# Design review: a minibinder for a Methylovulum phosphate-binding protein

The target is the phosphate ABC transporter substrate-binding protein from Methylovulum.

Target sequence: MMFTRTALFCLTALALIPAHADEIWLVTGLDTPFKTLSHKTLENIFLRKTLLNEDGSSWIPLNLNPEHPVRQAFSEALFHRRAEALEPYWNEQYFHGLTPPYVVASEEAMLRFVSGTRGAIGYVLPCHSDARVQVVFKLPVRDDLKGQCGK

Starting binder sequence: SQEEFLAQLKKFLEVLQAYKSLKAAGLERDEAMVDALIKNLRWQKSNLQRYARRHGQAEKYAEKFALFND

Co-folded model of the target and the binder:
């Protein structure tokens, strides 16, 4: 009676976790107070309905240009609207004393702005995030943004 | 309202004057922050001009709008 020892070699396929472009990361500078943010709180910050952080400092929301694919994906994910659909809201709010989020030219400009300005909050693709910022929320998106990661 | 327009026009001119003073002094700022400020000022000017045109005031404030080169 021979017992054949079958070495069960479990070939564990290392699942490559791709840096996928199905999220947009909300980011702040390292010296902005970190807190758990919700989707609703982010809506209110970016509509400037919530002006102050819990420590009394000002939230300073930032946007990319409306024509930027990441801006459109952000607006669709956060507001279920294209970026241009918010323009009437901002035109009305201006004559009530509010200006829209500042517009920066690129994700690199976003990273520089938020890292240098306490209370600034912006967004980048995961592939562009780095150690200058902390991630405060990961926003799911439907868009394929892989082409924006190509530098 | 005209009161809200005048309030926002005044704020716009104050920020513009502060920007021009910093620029004239050669004080360096992060280029990303300066670019964001310029875009914001253009957006504000566009809204103020639209209001002025709708209310027949475009010529009345034309010289104030000319202070910012967009």
């Amino acid at each position: 009676m021979m017992f054949t020892r079958t070495a069960l070699f479990c070939l564990t396929a290392l699942a490559l976790i791709p840096a996928h472009a199905d999220e947009i990361w909300l980011v702040t500078g390292l010296d902005t107070p970190f807190k758990t943010l919700s989707h609703k709180t982010l809506e209110n910050i970016f509509l400037r309905k919530t002006l102050l952080n819990e420590d009394g400092s000002s939230w300073i929301p930032l946007n990319l240009n409306p024509e930027h694919p990441v801006r459109q994906a952000f607006s669709e994910a956060l507001f279920h609207r294209r970026a241009e659909a918010l323009e009437p809201y901002w035109n009305e709010q201006y004559f009530h004393g509010l200006t829209p989020p500042y517009v920066v030219a690129s994700e690199e400009a976003m990273l520089r702005f938020v890292s240098g300005t306490r209370g600034a909050i912006g967004y980048v693709l995961p592939c562009h995030s780095d150690a200058r910022v902390q991630v405060v929320f990961k926003l799911p998106v439907r868009d394929d943004l892989k082409g924006q990661c190509g530098k | 309202s005209q009161e809200e327009f005048l309030a926002q026009l005044k704020k716009f001119l104050e920020v513009l004057q502060a920007y021009k003073s910093l620029k004239a002094a050669g004080l360096e700022r992060d280029e990303a922050m300066v670019d964001a400020l310029i875009k914001n000022l253009r957006w504000q000017k566009s809204n103020l001009q639209r209001y002025a045109r709708r209310h027949g005031q475009a010529e009345k404030y034309a010289e104030k709008f000319a202070l910012f080169n967009d």

All structures and binding outcomes described here are computed predictions, and none comes from an experiment.

## 1. Ala36 to Ile, Trp43 to Met

Changing binder Ala36 to Ile and Trp43 to Met gives a mutant that ranks far worse than the start, which remains the working design. Ala36 originally sits against target Tyr102 and Phe113, while Trp43 lies against target Trp90, Tyr94 and Pro100 and hydrogen-bonds to Glu87. The mutant cannot be placed reliably on the target. Either crowding at position 36 or loss of the broad indole ring could be responsible.

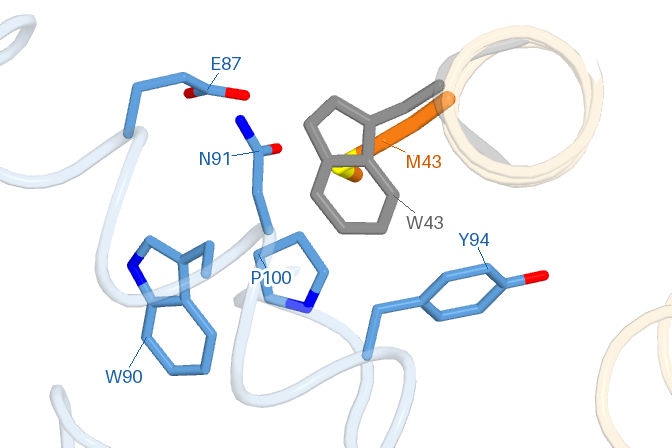
Trp43 to Met, overlaid on the earlier pose near target Glu87, Trp90 and Tyr94, with the old side chain gray, the new one orange and target residues blue. The close-ups each come from a single predicted structure, whose polar contacts are dashed; a bond that most other predictions lack is treated as absent in the text.

## 2. Phe5 to Leu, Ala36 to Leu

Together, Phe5 to Leu and Ala36 to Leu are predicted to weaken binding greatly, and no dependable complex emerges. Leucine removes the aromatic ring that binder Phe5 sets against target Phe95, and adds bulk where Ala36 meets target Tyr102 and Phe113. This pairing cannot separate the two effects.

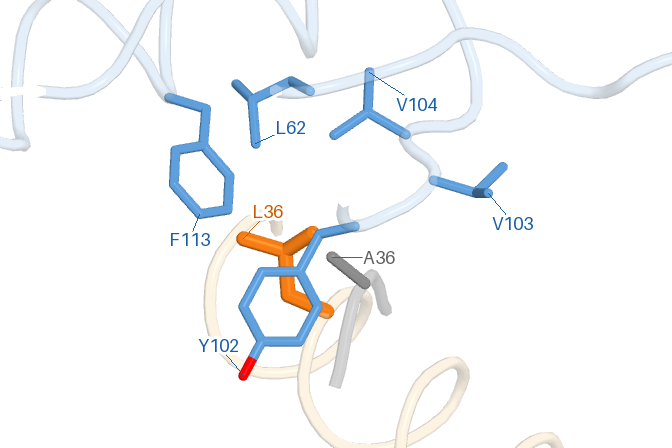
Ala36 to Leu, overlaid on the earlier pose near target Tyr102, Val104 and Phe113.

## 3. Glu4 to Gln, Ala36 to Glu

The mutant with Glu4 to Gln and Ala36 to Glu underperforms badly in silico, and its binding mode is uncertain. In the working design, Glu4 contacts target Phe95 and hydrogen-bonds to His96. Glutamine could plausibly do the same, so a charge forced against target Tyr102 and Phe113 is the likelier problem, though it is not tested alone.

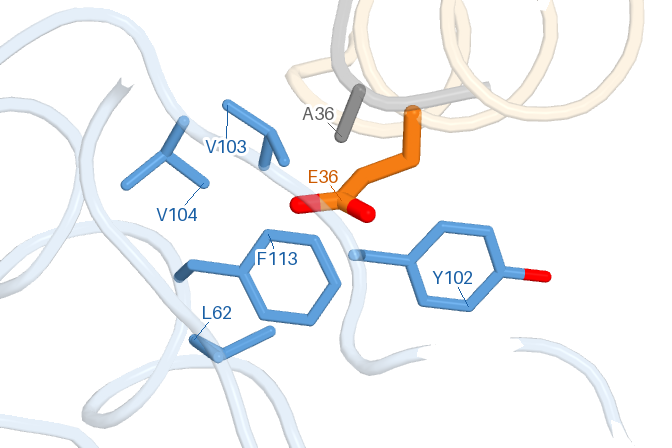
Ala36 to Glu, overlaid on the earlier pose near target Leu62, Tyr102 and Phe113.

## 4. Phe5 to Tyr

With Phe5 to Tyr alone, the binder is predicted to bind far worse and has no well-defined place on the target. Tyrosine keeps the ring that meets target Phe95 and adds only a hydroxyl. That polar group may be hard to accommodate, either at the interface or within the binder.

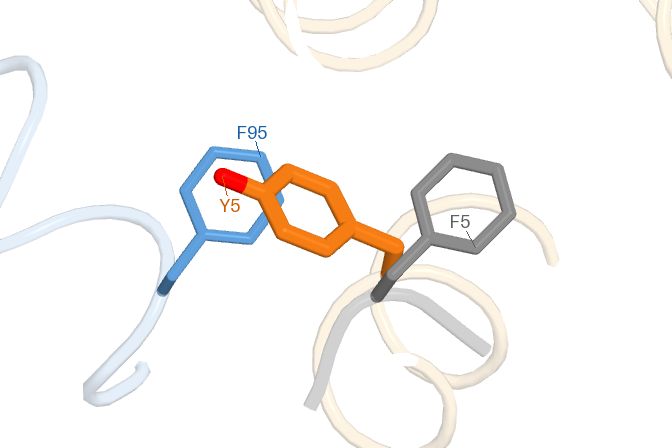
Phe5 to Tyr, overlaid on the earlier pose beside target Phe95.

## 5. Phe12 to Val, Arg50 to Leu

Combining Phe12 to Val with Arg50 to Leu ranks far worse, with no trustworthy bound structure. Binder Phe12 only grazes target Tyr94, as Arg50 does target Asn91, so direct contacts do not explain the loss. One or both residues may help support the binder's helices.

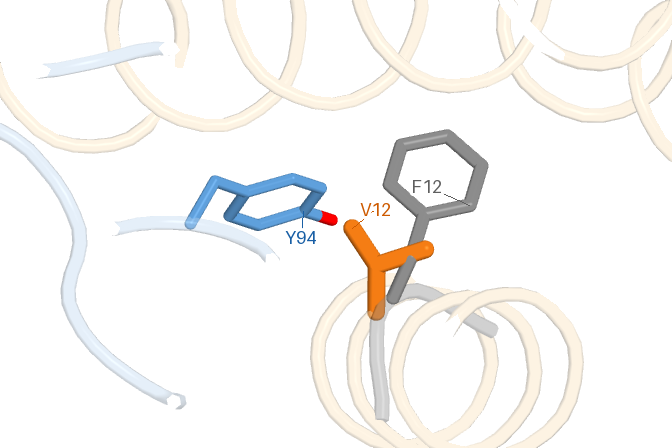
Phe12 to Val, shown with target Tyr94.

## 6. Phe5 to Met

Phe5 to Met is predicted to diminish binding sharply, leaving the binder's placement unresolved. Methionine is hydrophobic but flexible, and offers target Phe95 no flat ring. Nonpolar character alone appears insufficient here.

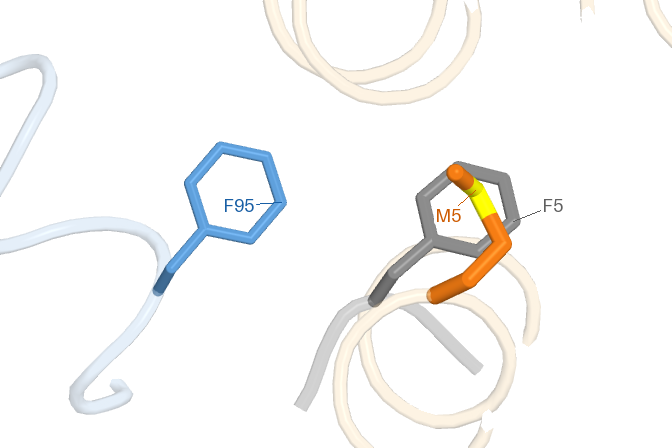
Phe5 to Met, overlaid on the earlier pose beside target Phe95.

## 7. Phe5 to Val

The Phe5 to Val mutant ranks far worse and yields no reliable complex. Valine is short, branched and less suited to a helix, and may not reach target Phe95. Taken with tyrosine and methionine, it suggests that this position needs both the shape and the nonpolar ring of phenylalanine.

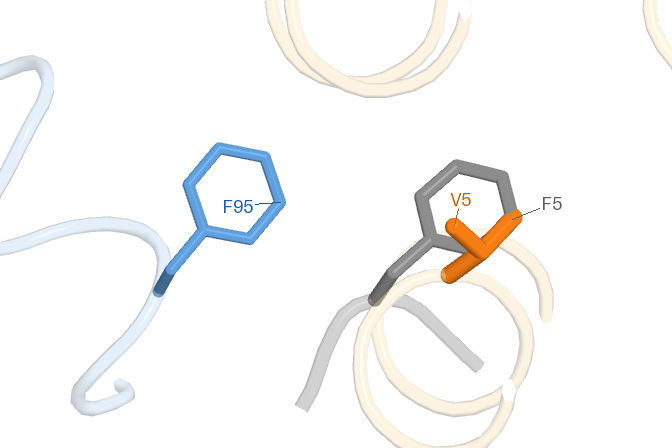
Phe5 to Val, overlaid on the earlier pose beside target Phe95.

## 8. Ala32 to Val

Ala32 to Val is predicted to boost binding greatly, and this mutant becomes the working design. Alanine reaches only target Ala109, whereas valine also meets Arg112 and Phe113 on the same target helix. Its extra methyl groups probably fill space that alanine leaves open, burying more nonpolar surface.

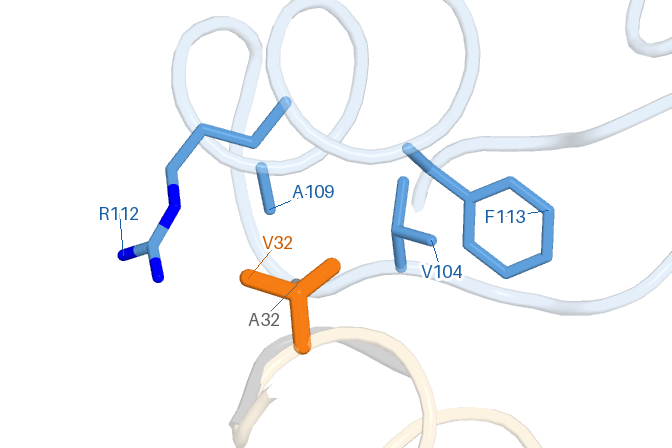
Ala32 to Val, shown with target Ala109, Arg112 and Phe113.

## 9. Ala36 to Val, Asn47 to Met

With Ala36 to Val and Asn47 to Met, the mutant underperforms the new working design in silico and is set aside. Val36 adds target Phe113 to alanine's contact with Tyr102, while Met47 keeps target Tyr94 but trades Phe95 for Asn91. Elsewhere, binder Trp43 loses its hydrogen bond to target Glu87, and binder Gln44 leaves target Thr99. The larger side chains may shift the helix enough to cost more than they add.

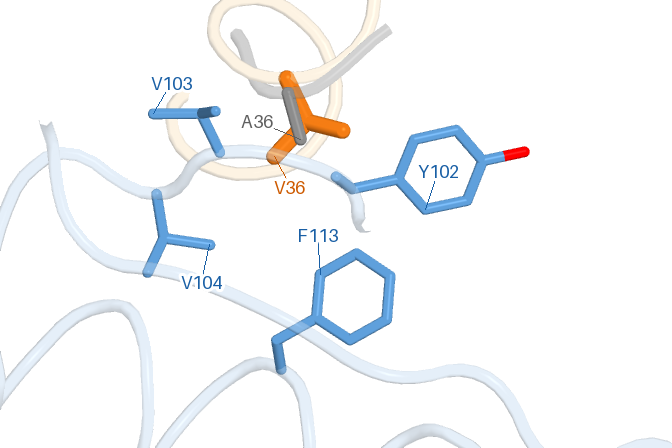
Ala36 to Val, shown with target Tyr102, Val104 and Phe113.

## 10. Ala36 to Leu, Asn47 to Tyr

Pairing Ala36 to Leu with Asn47 to Tyr is predicted to weaken binding severely, and no credible bound arrangement results. Both changes enlarge residues that already touch the target, Ala36 at Tyr102 and Asn47 at Tyr94 and Phe95. Crowding at either spot is plausible.

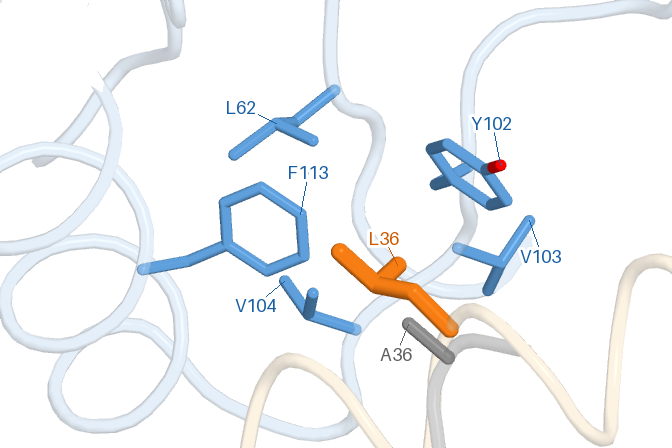
Ala36 to Leu, overlaid on the earlier pose near target Leu62, Tyr102 and Phe113.

## 11. Glu4 to Ala, Asn40 to Leu

The mutant carrying Glu4 to Ala and Asn40 to Leu ranks better and becomes the working design. Ala4 still touches target Phe95 but gives up the hydrogen bond to His96, and Leu40 reaches target Thr99 as well as Tyr102. Binder Asp30 loses its salt bridge to target Arg112, and binder Gln44 loses its hydrogen bond to target Tyr94 and its contact with Thr99. Added nonpolar contact or the strong helix preference of both new residues may outweigh these losses, but the contacts do not settle it.

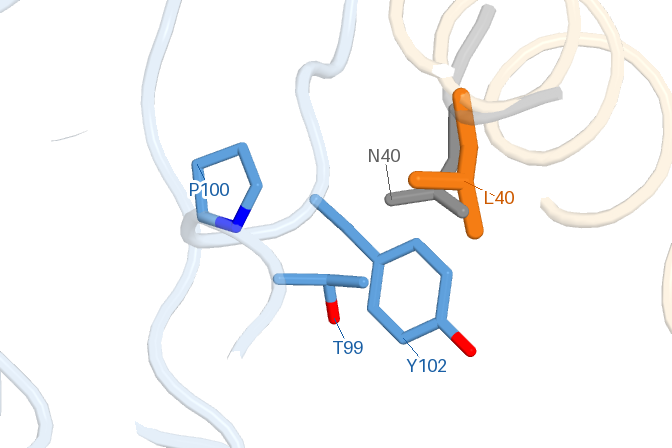
Asn40 to Leu, shown with target Thr99, Pro100 and Tyr102.

## 12. Ile38 to Arg, Leu40 to Asn

Changing Ile38 to Arg and returning Leu40 to Asn is predicted to strengthen binding, and both changes enter the working design. Asn40 touches only target Tyr102, but binder Gln44 regains its hydrogen bond to target Tyr94 and its contact with Thr99. Binder Leu37 now also meets target Tyr102. Position 38 makes no consistent target contact as either residue, so any benefit from arginine is probably indirect, perhaps because a charge suits the binder's surface. Neither change can take the credit alone.

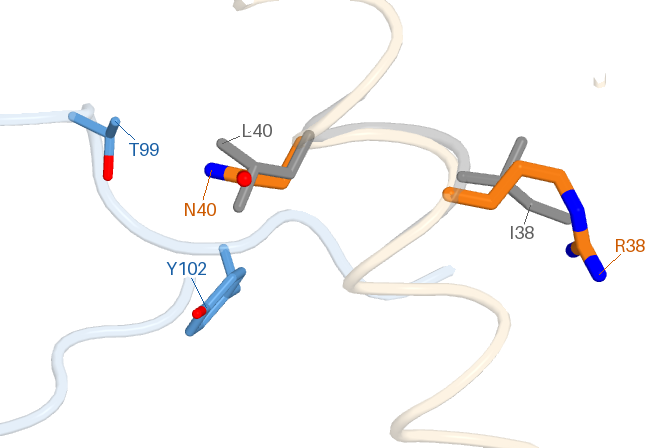
Leu40 to Asn and Ile38 to Arg, shown with target Thr99 and Tyr102.

## 13. Asp35 to Asn, Tyr51 to Asn

With Asp35 to Asn and Tyr51 to Asn, the binder is predicted to bind far worse. Position 35 loses a marginal contact with target Ala105, and Asn51 scarcely reaches target Phe95, against which tyrosine rests. Binder Ala4 and Phe5 also leave Phe95, and Gln8 loses its hydrogen bond to the backbone of target Tyr94. New contacts from binder Gln8, Lys39 and Asn40 to target Phe95, Asn65 and Thr99, respectively, do not compensate. Breakup of the cluster around Phe95 is the likely cause, although neither change is isolated.

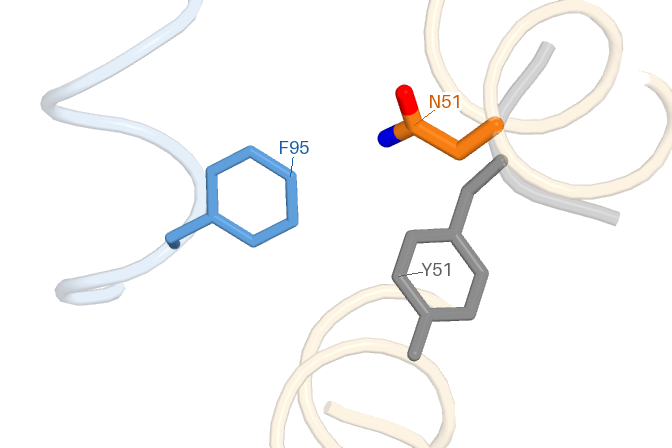
Tyr51 to Asn, shown with target Phe95.

## 14. Glu31 to Arg, Met33 to Asp

Glu31 to Arg plus Met33 to Asp ranks far worse, with no convincing placement on the target. Aspartate puts a charge where binder Met33 covers target Phe113. Binder Glu31 only brushes target Arg112, but arginine there would bring like charges together, so either change could contribute.

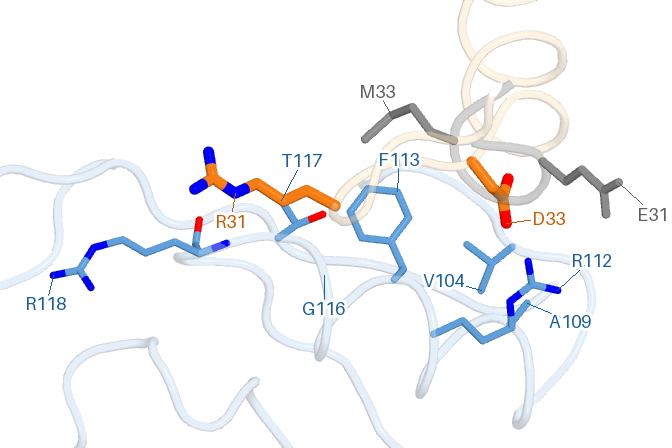
Glu31 to Arg and Met33 to Asp, overlaid on the earlier pose near target Ala109, Arg112 and Phe113.

## 15. Ala36 to Arg

On its own, Ala36 to Arg is predicted to diminish binding drastically, and the bound geometry becomes uncertain. Alanine fits against target Tyr102, apparently with little room for a long, charged side chain. This agrees with every paired mutant that enlarges position 36.

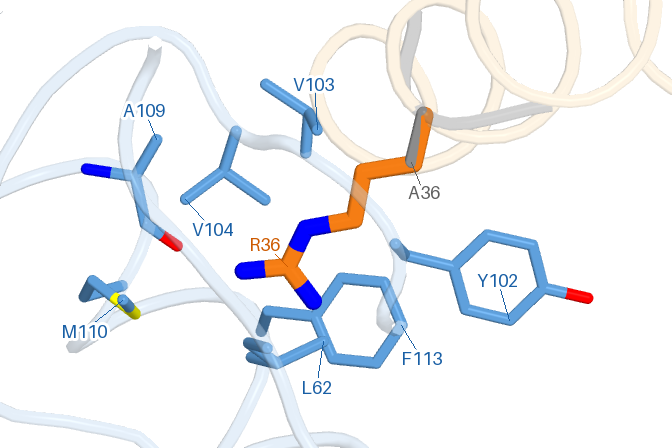
Ala36 to Arg, overlaid on the earlier pose near target Tyr102, Val104, Met110 and Phe113.

## 16. Trp43 to Phe, Gln44 to Met

The mutant with Trp43 to Phe and Gln44 to Met underperforms by a wide margin in silico. Phe43 keeps target Trp90, Tyr94 and Pro100 but loses Thr99 and the hydrogen bond to Glu87. Met44 touches target Tyr94 without hydrogen-bonding to it, and also loses Thr99. Binder Gln8, Lys39 and Asn47 gain interactions with target Tyr94, Asn65 and Asn91, respectively, but these fall short. The patch appears to reward polar groups as well as close packing.

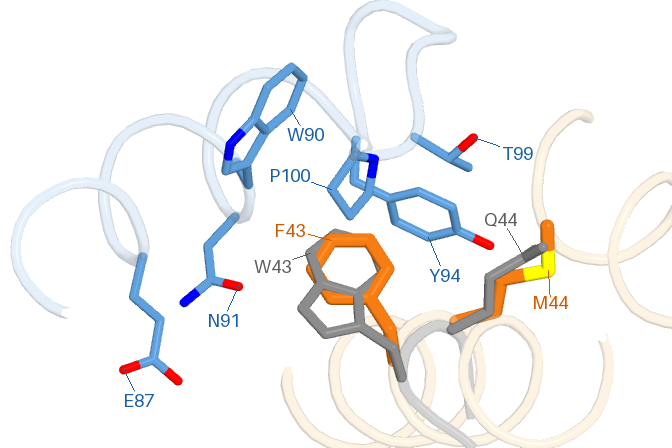
Trp43 to Phe and Gln44 to Met, shown with target Glu87, Trp90, Tyr94 and Thr99.

## The resulting design and what the target favors

The best design is mutant 12, which carries Glu4 to Ala, Ala32 to Val and Ile38 to Arg. It ranks far better than the start, and its interface is predicted with confidence.

Final binder sequence: SQEAFLAQLKKFLEVLQAYKSLKAAGLERDEVMVDALRKNLRWQKSNLQRYARRHGQAEKYAEKFALFND

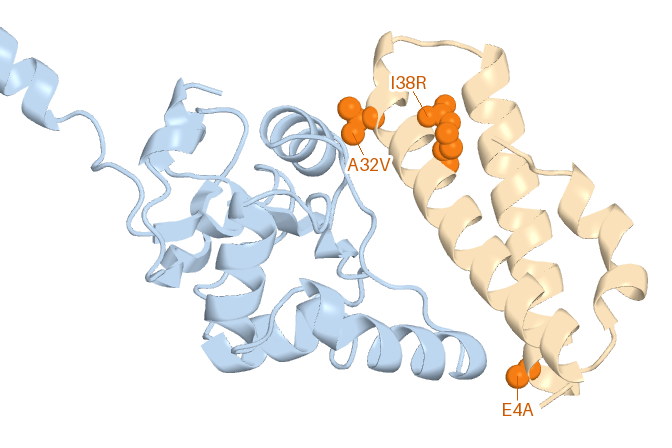
The final complex, with the target pale blue, the binder pale orange and side chains that differ from the start as orange spheres.

The predictions favor a binder that surrounds the target's aromatic residues. Target Phe95 is best served by binder Phe5 and Tyr51, with alanine sufficient at position 4. Around target Tyr94, the favored side chains combine packing with hydrogen bonds: binder Gln8 and Gln44 bond to Tyr94 itself, Trp43 to target Glu87 and Asn47 to target Asn91.

Near target Tyr102 and Phe113, the preference is for nonpolar binder residues of matched size: valine at 32, the clearest single gain, methionine at 33 and alanine at 36. Asn40 with Arg38 is preferred over Leu40 with Ile38. The predictions argue against replacing Phe5 or adding bulk or charge at 36. On the less certain evidence of paired changes, they also disfavor a charge at 33, a small polar residue at 51, removing the hydrogen-bonding groups at 43 and 44, and swapping Phe12 and Arg50 for smaller aliphatic residues.